Engineer: The target is a bacterial GNAT family acetyltransferase.

Target sequence: MTDNIHFVQADLSDSKQFEDFWSLLNEYASDIMGGGAALPIERKEQLRMQLPEVRNSYILIAYINDQPAGLANCFTSFSTFNAAPLLNIHDFVVKESFRNKGIALAMLNQIEKYAREKKYCKLTLEVLEGNKRARHLYNTFGFSSYELDPMLGKAIFLDKKLK

Starting minibinder sequence: SPFDDPYWGKPEESIDEDGNRVIIVKALSPDLFDKALYKLVRIVTELNLAVVSMRLDRENNIIELTVR

Backbone model:
Amino acid sequence: MTDNIHFVQADLSDSKQFEDFWSLLNEYASDIMGGGAALPIERKEQLRMQLPEVRNSYILIAYINDQPAGLANCFTSFSTFNAAPLLNIHDFVVKESFRNKGIALAMLNQIEKYAREKKYCKLTLEVLEGNKRARHLYNTFGFSSYELDPMLGKAIFLDKKLK
Amino acid sequence: SPFDDPYWGKPEESIDEDGNRVIIVKALSPDLFDKALYKLVRIVTELNLAVVSMRLDRENNIIELTVR
């Protein structure tokens, strides 16, 4: 059996691609390592209306045998110390049934190539400490914890809800 | 060749109709297929090439990457 895998930079104005994007995102949200609960149904139309307005986004969909298999939602931020843009991988998921087929590694390859062509100075992401599979993949691809002086420790991600 | 590696036999390289490079390798055994795939994608990444598509034939241990 031959598997055919290809990648698209998503056009969310295309009905099929938006449905594939939403399905992958919501499945990721339902996963314990993604969000732990499905997204509210009203979020679907909110994303359809609002996400295309986000400047400098890069949304990648991987397909296996024409089935949606993986999603990466990447957004631009800025590195003041490097005086250059950086690309943050905000969401990164491969459907469980399609894992261990090289799809995730090829998606990272796509993201890196895009970032280099756009002259981003680095890629960033956040990963749960308990997500050992993802941490191993990212480390193998060349990601490491952000730190300045090792004696000061590593950066941690914090948020504060506003509402 | 940067695609020479102990995990597979002699690689085949060609150019498709769109000008993309096509690299085909045959893993030495079925149990090496996944290791070969991961290593080939890493080699492609180190060469600053993008994987346009992949064809994975596990029955014949053939990996085909189309890159640009």
């Amino acid at each position: 059996m031959t598997d055919n895998i290809h990648f698209v930079q998503a056009d969310l104005s295309d009905s099929k691609q938006f449905e594939d994007f939403w399905s992958l995102l919501n499945e990721y949200a339902s996963d314990i390592m993604g969000g732990g609960a499905a997204l509210p149904i009203e979020r679907k139309e909110q994303l359809r209306m609002q996400l295309p307005e986000v400047r400098n986004s890069y949304i990648l969909i991987a397909y296996i045998n024409d089935q949606p298999a993986g999603l990466a939602n990447c957004f631009t931020s800025f590195s003041t110390f490097n005086a250059a843009p950086l690309l943050n991988i905000h969401d990164f998921v491969v459907k469980e049934s399609f894992r261990n087929k090289g799809i995730a590694l090829a998606m990272l390859n796509q993201i890196e190539k895009y970032a280099r062509e756009k002259k981003y100075c680095k890629l960033t992401l956040e990963v749960l400490e308990g997500n050992k599979r993802a941490r191993h993949l990212y480390n193998t691809f060349g990601f490491s914890s952000y730190e300045l002086d090792p004696m000061l420790g590593k950066a941690i991600f914090l948020d504060k809800k506003l509402k | 060749s940067p695609f020479d590696d102990p995990y597979w036999g002699k690689p085949e390289e060609s150019i498709d109709e769109d000008g993309n490079r096509v690299i085909i390798v045959k893993a030495l055994s079925p149990d090496l297929f996944d290791k070969a795939l991961y290593k080939l994608v890493r080699i492609v990444t180190e060469l600053n090439l993008a994987v346009v598509s992949m064809r994975l034939d596990r029955e014949n241990n053939i990996i085909e990457l189309t890159v640009r």

Analyst: All structures and binding outcomes here are predicted rather than measured.

Engineer: Does N48->D in the starting binder compromise recognition of the target?

Analyst: No, predicted recognition is essentially unaffected. The binder's loop residue N48 only grazes target K113 and R116, while aspartate makes a salt bridge and a backbone hydrogen bond to K113. These bring no evident benefit, so the starting design remains the baseline.

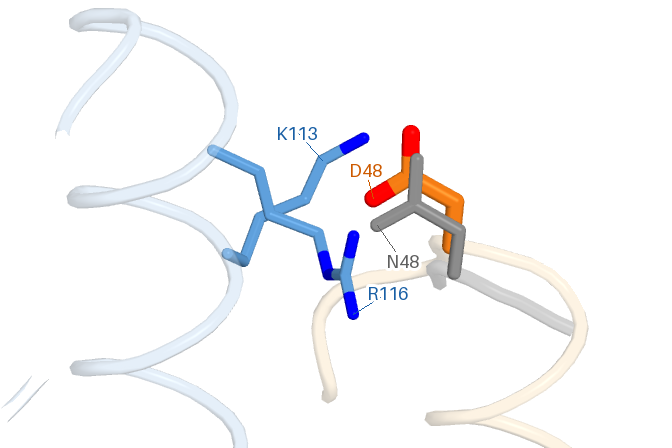
N48->D, with the old side chain gray, the new one orange, and target K113 and R116 blue. Here and below, any dashes link polar atoms that lie close in one sampled model; the text follows the consensus of the predictions, so the two can differ.

Engineer: Can V51->Q/D57->Q be regarded as beneficial for engagement of the target?

Analyst: No, it is predicted to be highly detrimental. In the binder's third strand, V51 rests against target N109 and makes backbone hydrogen bonds to N109 and Q110, while D57 hardly reaches target M1 and T2. The candidate cannot be placed reliably on the target, and neither substitution can be blamed alone.

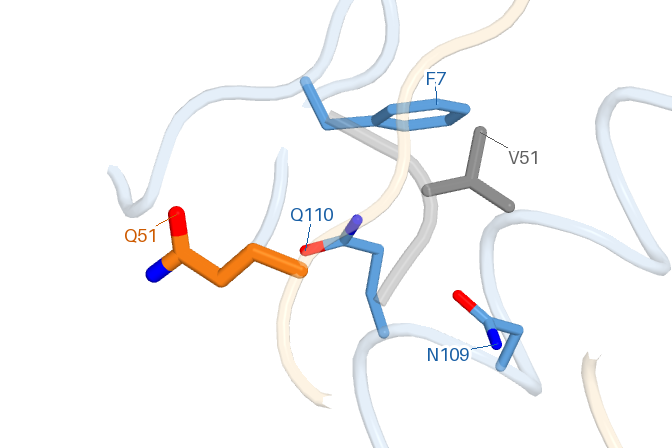
V51->Q laid onto the baseline's pose, near target F7, N109 and Q110.

Engineer: Would the binder bind better or worse after V44->I/D57->Y?

Analyst: Worse, according to the prediction. Position 44, in the binder's first helix, only skims target N109 with either side chain. Y57 packs against target T2, but binder R55 loses its packing there, and binder V51 loses its packing on target N109. Those losses may outweigh the gain.

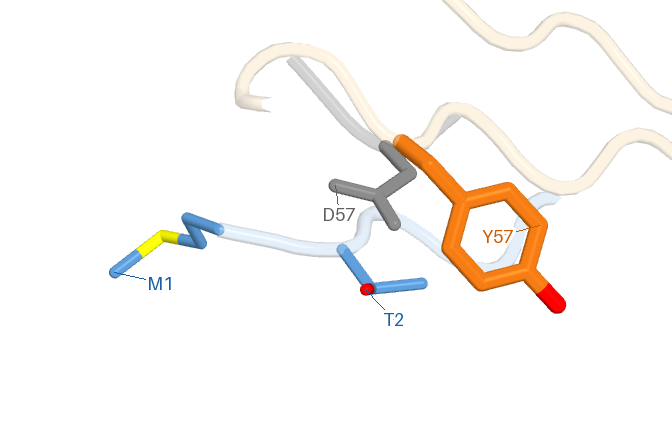
D57->Y beside target M1 and T2.

Engineer: Could L56->F/D57->W weaken the interaction with the target?

Analyst: Yes, it is expected to weaken it greatly. In the binder's third strand, F56 keeps leucine's backbone hydrogen bond with target D3 and its packing on I5, and also leans on D3. W57 adds packing and a hydrogen bond to target T2. These richer contacts do not explain the decline.

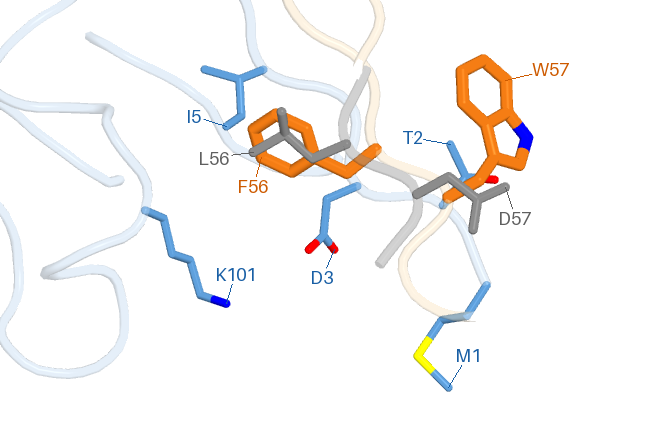
L56->F/D57->W with target M1, T2, D3, I5 and K101.

Engineer: Does V41->M/D57->Y compromise recognition?

Analyst: Yes, modelled recognition is severely compromised. The binder's helix residue V41 touches target L105, and methionine also reaches A106. Y57 again gains the packing on target T2 that binder R55 loses, while binder V51 shifts its packing from target N109 to F7. The larger side chains may be nudging the interface out of position.

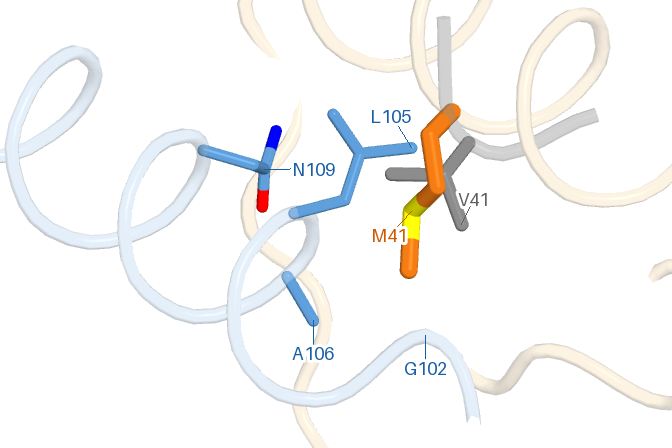
V41->M among target G102, L105, A106 and N109.

Engineer: Can E59->D be regarded as beneficial?

Analyst: No, it is predicted to be inconsequential. Both acids at this binder loop position hydrogen-bond to the backbone of target M1, so the shorter one apparently suffices. The baseline keeps E59.

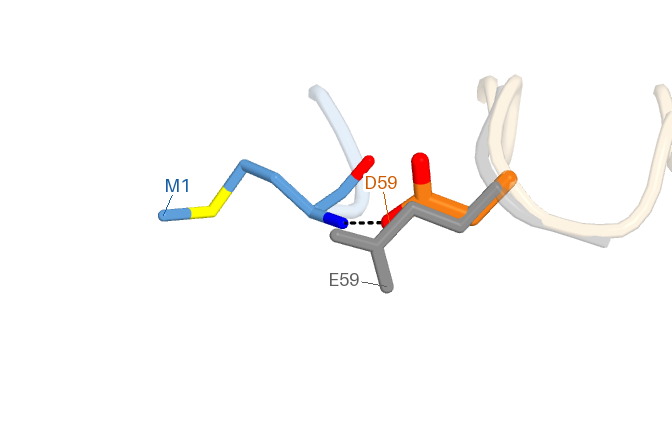
E59->D next to target M1.

Engineer: Would binding be better or worse after Y38->E?

Analyst: Better, in the prediction. On the binder's helix, Y38 lies against target G102 and L105, whereas glutamate lies against K101 and L105. An acid plausibly suits that lysine, and binder R58 no longer holds its like charge close to it. Binder V41 and V51 also gain packing on target A106. This candidate becomes the baseline.

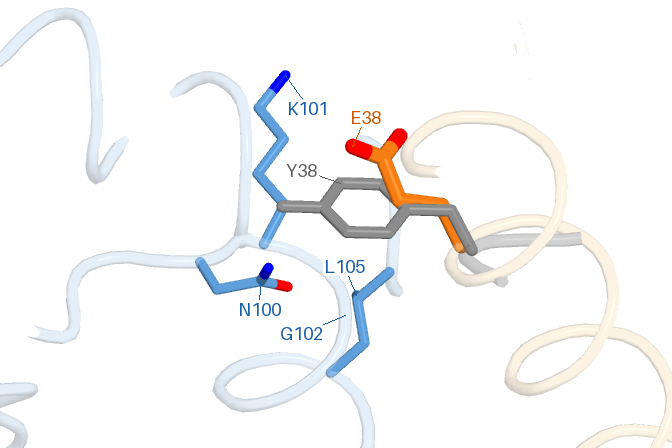
Y38->E with target N100, K101, G102 and L105.

Engineer: Could L37->V/R68->S weaken the interaction?

Analyst: Unlikely; computed binding stays similar. Valine preserves leucine's contact between the binder's helix and target G102, and position 68, in the binder's fourth strand, scarcely meets target K113 either way. Neither substitution is carried forward.

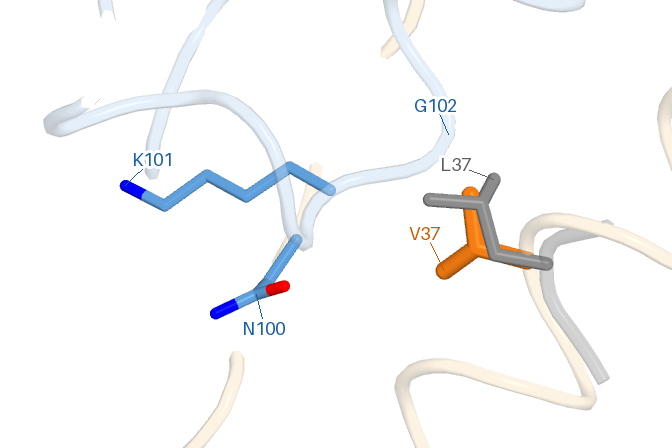
L37->V near target N100, K101 and G102.

Engineer: Does V51->E compromise recognition?

Analyst: Yes, predicted recognition suffers badly. Binder V51 nestles against target A106 and N109, with backbone hydrogen bonds to N109 and Q110. With glutamate, no dependable bound arrangement emerges. The candidate containing glutamine here fares similarly, suggesting that this spot needs a compact, nonpolar side chain.

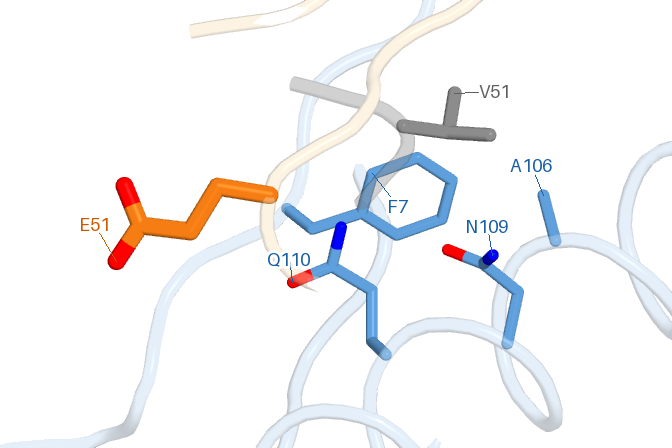
V51->E laid onto the baseline's pose, with target F7, A106, N109 and Q110.

Engineer: Can R42->K/L56->R be considered beneficial for engagement?

Analyst: No, it is modelled as strongly detrimental. K42 loosens the binder helix's contact with target T140. R56 retains leucine's contacts, adds packing on target D3 and I103, and forms a salt bridge with D3. However, binder V51 loses its packing on target A106, and binder R55 its hydrogen bond to target N4. Placing a charge against the target's nonpolar I5 and I103 may cost more than the salt bridge returns.

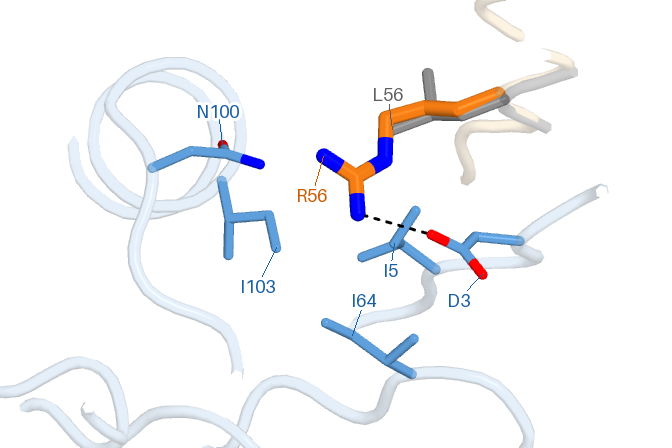
L56->R with target D3, I5, I64, N100 and I103.

Engineer: Would the binder bind better or worse after R42->E?

Analyst: Neither; predicted binding is similar, and the baseline stands. Glutamate largely gives up arginine's contact with target T140, and binder V51 stops packing on target A106 and N109. Even so, the charge reversal is tolerated, so a positive charge here seems dispensable.

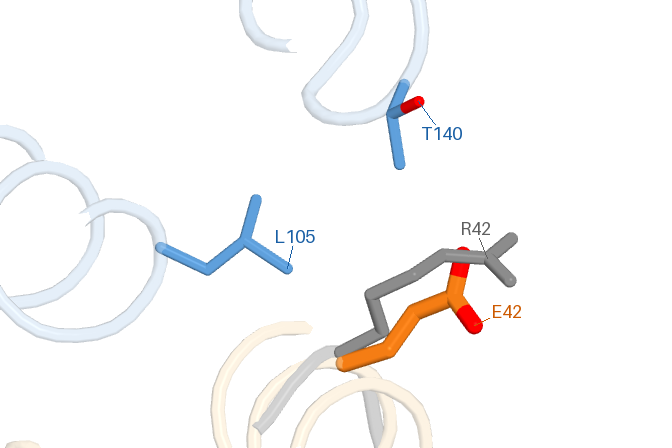
R42->E beside target L105 and T140.

Engineer: Could R55->K weaken the interaction?

Analyst: Unlikely; it is expected to stay similar. The binder's strand residue R55 packs against target T2 and hydrogen-bonds to N4, while lysine merely brushes T2, D3 and N4. Arginine's contacts appear to contribute little. The baseline is unchanged.

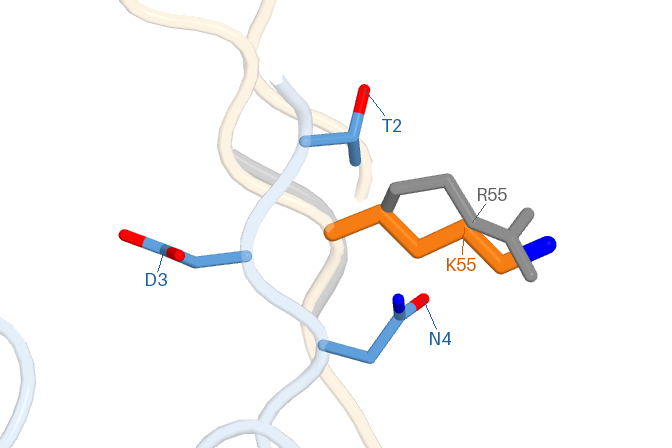
R55->K alongside target T2, D3 and N4.

Engineer: Does R42->K/L56->F compromise recognition?

Analyst: Yes, predicted recognition is compromised. Here K42 stays against target T140. F56 keeps leucine's contacts and adds target D3 and I103 as packing partners, but binder V41 loses target A106, perhaps because the ring shifts the fit. With K42 common to both candidates, phenylalanine at 56 does less harm than arginine.

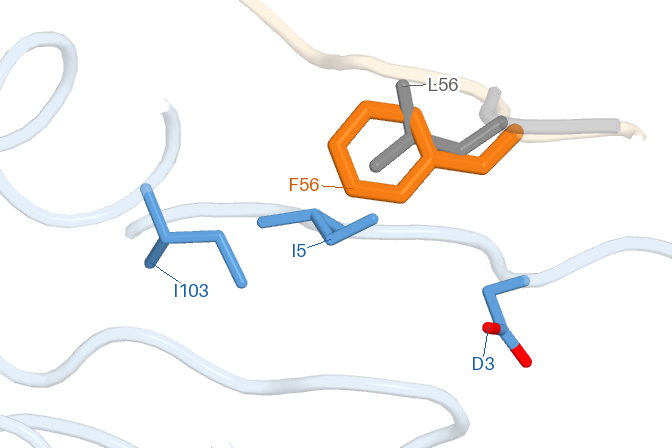
L56->F with target D3, I5 and I103.

Engineer: Can A50->G/R55->K be regarded as beneficial?

Analyst: Yes, it is predicted to be beneficial. In the binder's third strand, A50 presses on target K113, whereas glycine only skirts N109, Q110 and K113. K55 again sits loosely by target T2, D3 and N4. Since R55->K alone is neutral, glycine probably supplies the gain. The lighter contacts do not explain it, though extra backbone freedom might. Both substitutions enter the baseline.

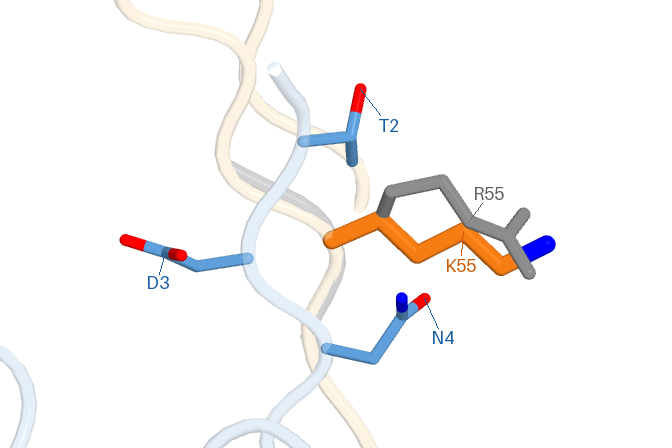
R55->K in the A50->G/R55->K candidate, near target T2, D3 and N4.

Engineer: Would binding be better or worse after L56->I/D57->L?

Analyst: Worse, by the prediction. I56 keeps the backbone hydrogen bond with target D3 but loses leucine's packing on I5. Binder L57 and K55 settle against target T2, while binder E38 loses its packing on target K101. Isoleucine's branching near the backbone may fit poorly, but its effect is not isolated.

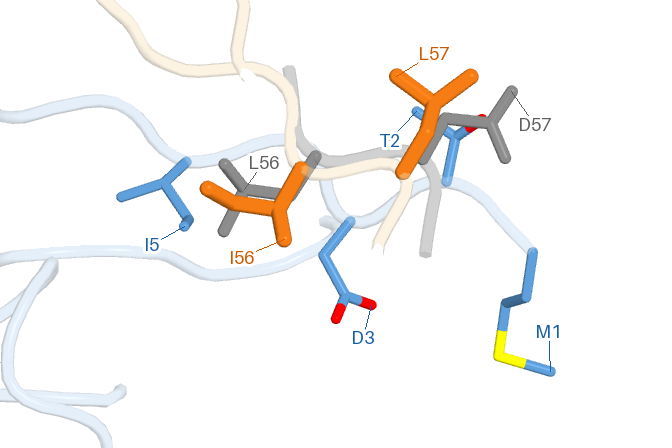
L56->I/D57->L with target M1, T2, D3 and I5.

Engineer: Could T45->Y/M54->I weaken the interaction?

Analyst: Yes, a large weakening is predicted. On the binder's helix, T45 hydrogen-bonds to target N109 and touches F141; tyrosine keeps F141 but bonds to and packs on E112 instead. On the binder's strand, I54 retains methionine's backbone pairing and packing with target I5, but trades I103 and A106 for F7. Binder V51 also loses its packing on target N109. Either substitution could be loosening the hold on the target's helix.

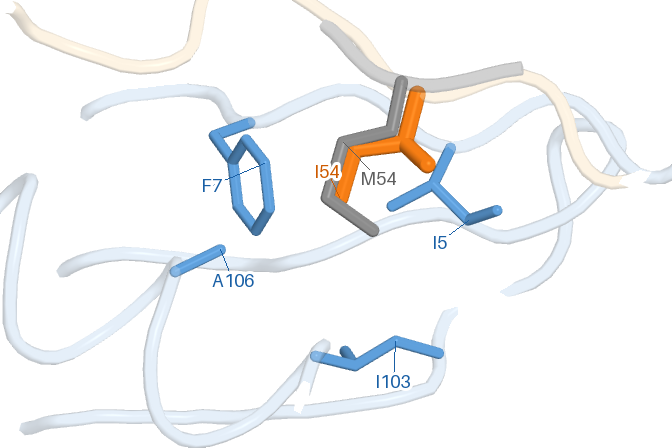
M54->I among target I5, F7, I103 and A106.

Engineer: Does R42->Q compromise recognition?

Analyst: No, modelled recognition is about the same. In this baseline, binder R42 makes only glancing contact with target T140, as does glutamine. Charge here again seems unimportant, and the substitution is not kept.

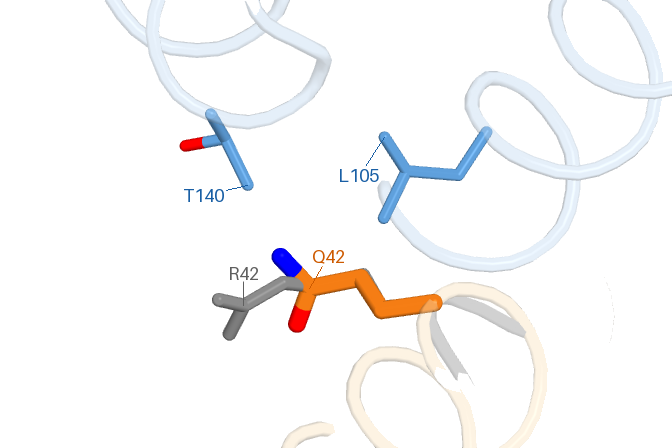
R42->Q near target L105 and T140.

Engineer: Can V41->K be regarded as beneficial for engagement?

Analyst: No, it is predicted to be very detrimental. Binder V41 sits against target L105 and A106, and the lysine candidate has no trustworthy placement on the target. A likely reason is the cost of burying a long, charged side chain on that nonpolar patch.

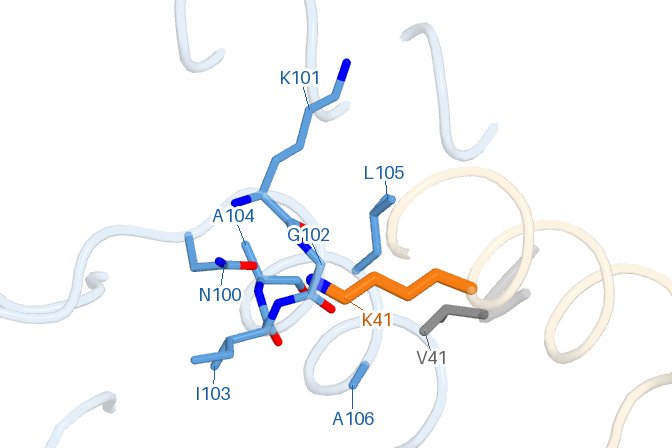
V41->K laid onto the baseline's pose, with target residues N100 through A106.

Engineer: Would the binder bind better or worse after V41->I/R42->L?

Analyst: Better, as modelled. I41 adds target G102 to valine's contacts with L105 and A106. L42 exchanges arginine's faint touch on target T140 for packing against L105 and F141. Binder E38 gains target T140, although binder V51 and M54 lose target A106 and I103, respectively. Fuller coverage of the nonpolar patch probably helps, but neither substitution can be credited alone. Both join the baseline.

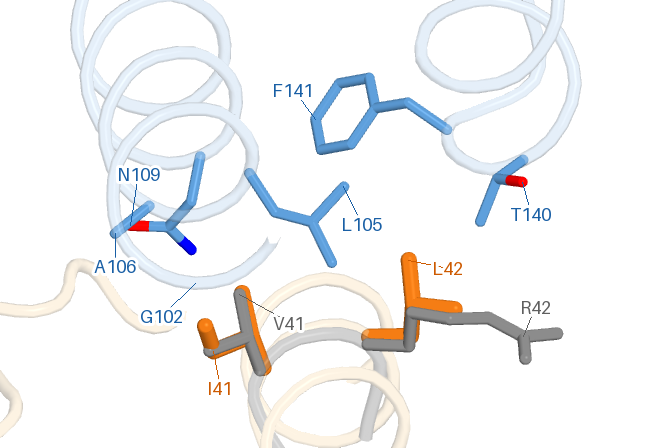
V41->I/R42->L with target G102, L105, A106, N109, T140 and F141.

Engineer: Which design is best overall?

Analyst: The one carrying Y38->E/V41->I/R42->L/A50->G/R55->K. It is predicted to bind far better than the start, with a confidently modelled interface.

Its sequence: SPFDDPYWGKPEESIDEDGNRVIIVKALSPDLFDKALEKLILIVTELNLGVVSMKLDRENNIIELTVR

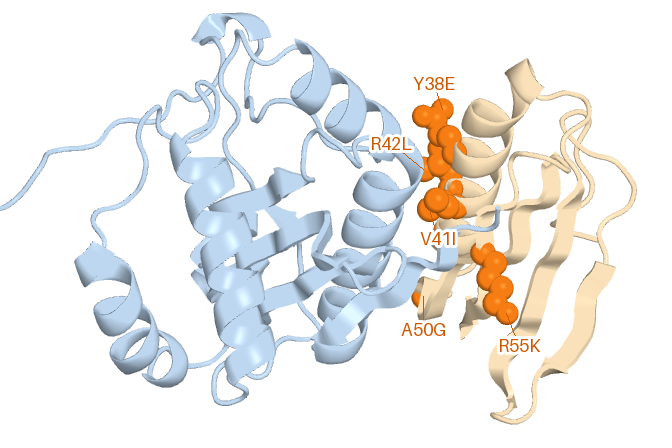
The whole final complex, with the target pale blue, the binder pale orange, and side chains that differ from the start as orange spheres.

Engineer: What does this target want from a binder?

Analyst: The predictions favor a strand and a helix working together. The binder's strand pairs its backbone with target I5 and D3 through M54 and L56, whose nonpolar side chains both cover I5. Compact V51 holds backbone hydrogen bonds to target N109 and Q110, and glycine appears preferable beside it at 50.

On the binder's helix, they favor branched nonpolar side chains at 41 and 42, covering target G102, L105, A106 and F141. Glutamate is favored at 38, where it forms a salt bridge with target K101 in the final model, and small, polar T45 supplies a hydrogen bond to target N109. Binder positions 37, 48, 55, 59 and 68 tolerate the substitutions tried.

The predictions argue most directly against lysine at 41 and glutamate at 51, both charges facing nonpolar surface. Every candidate replacing T45, M54, L56 or D57 also fares worse, though always with two substitutions at once. Extra contacts alone are a poor guide, since bulkier residues along the strand often touch more of the target while predicted binding falls.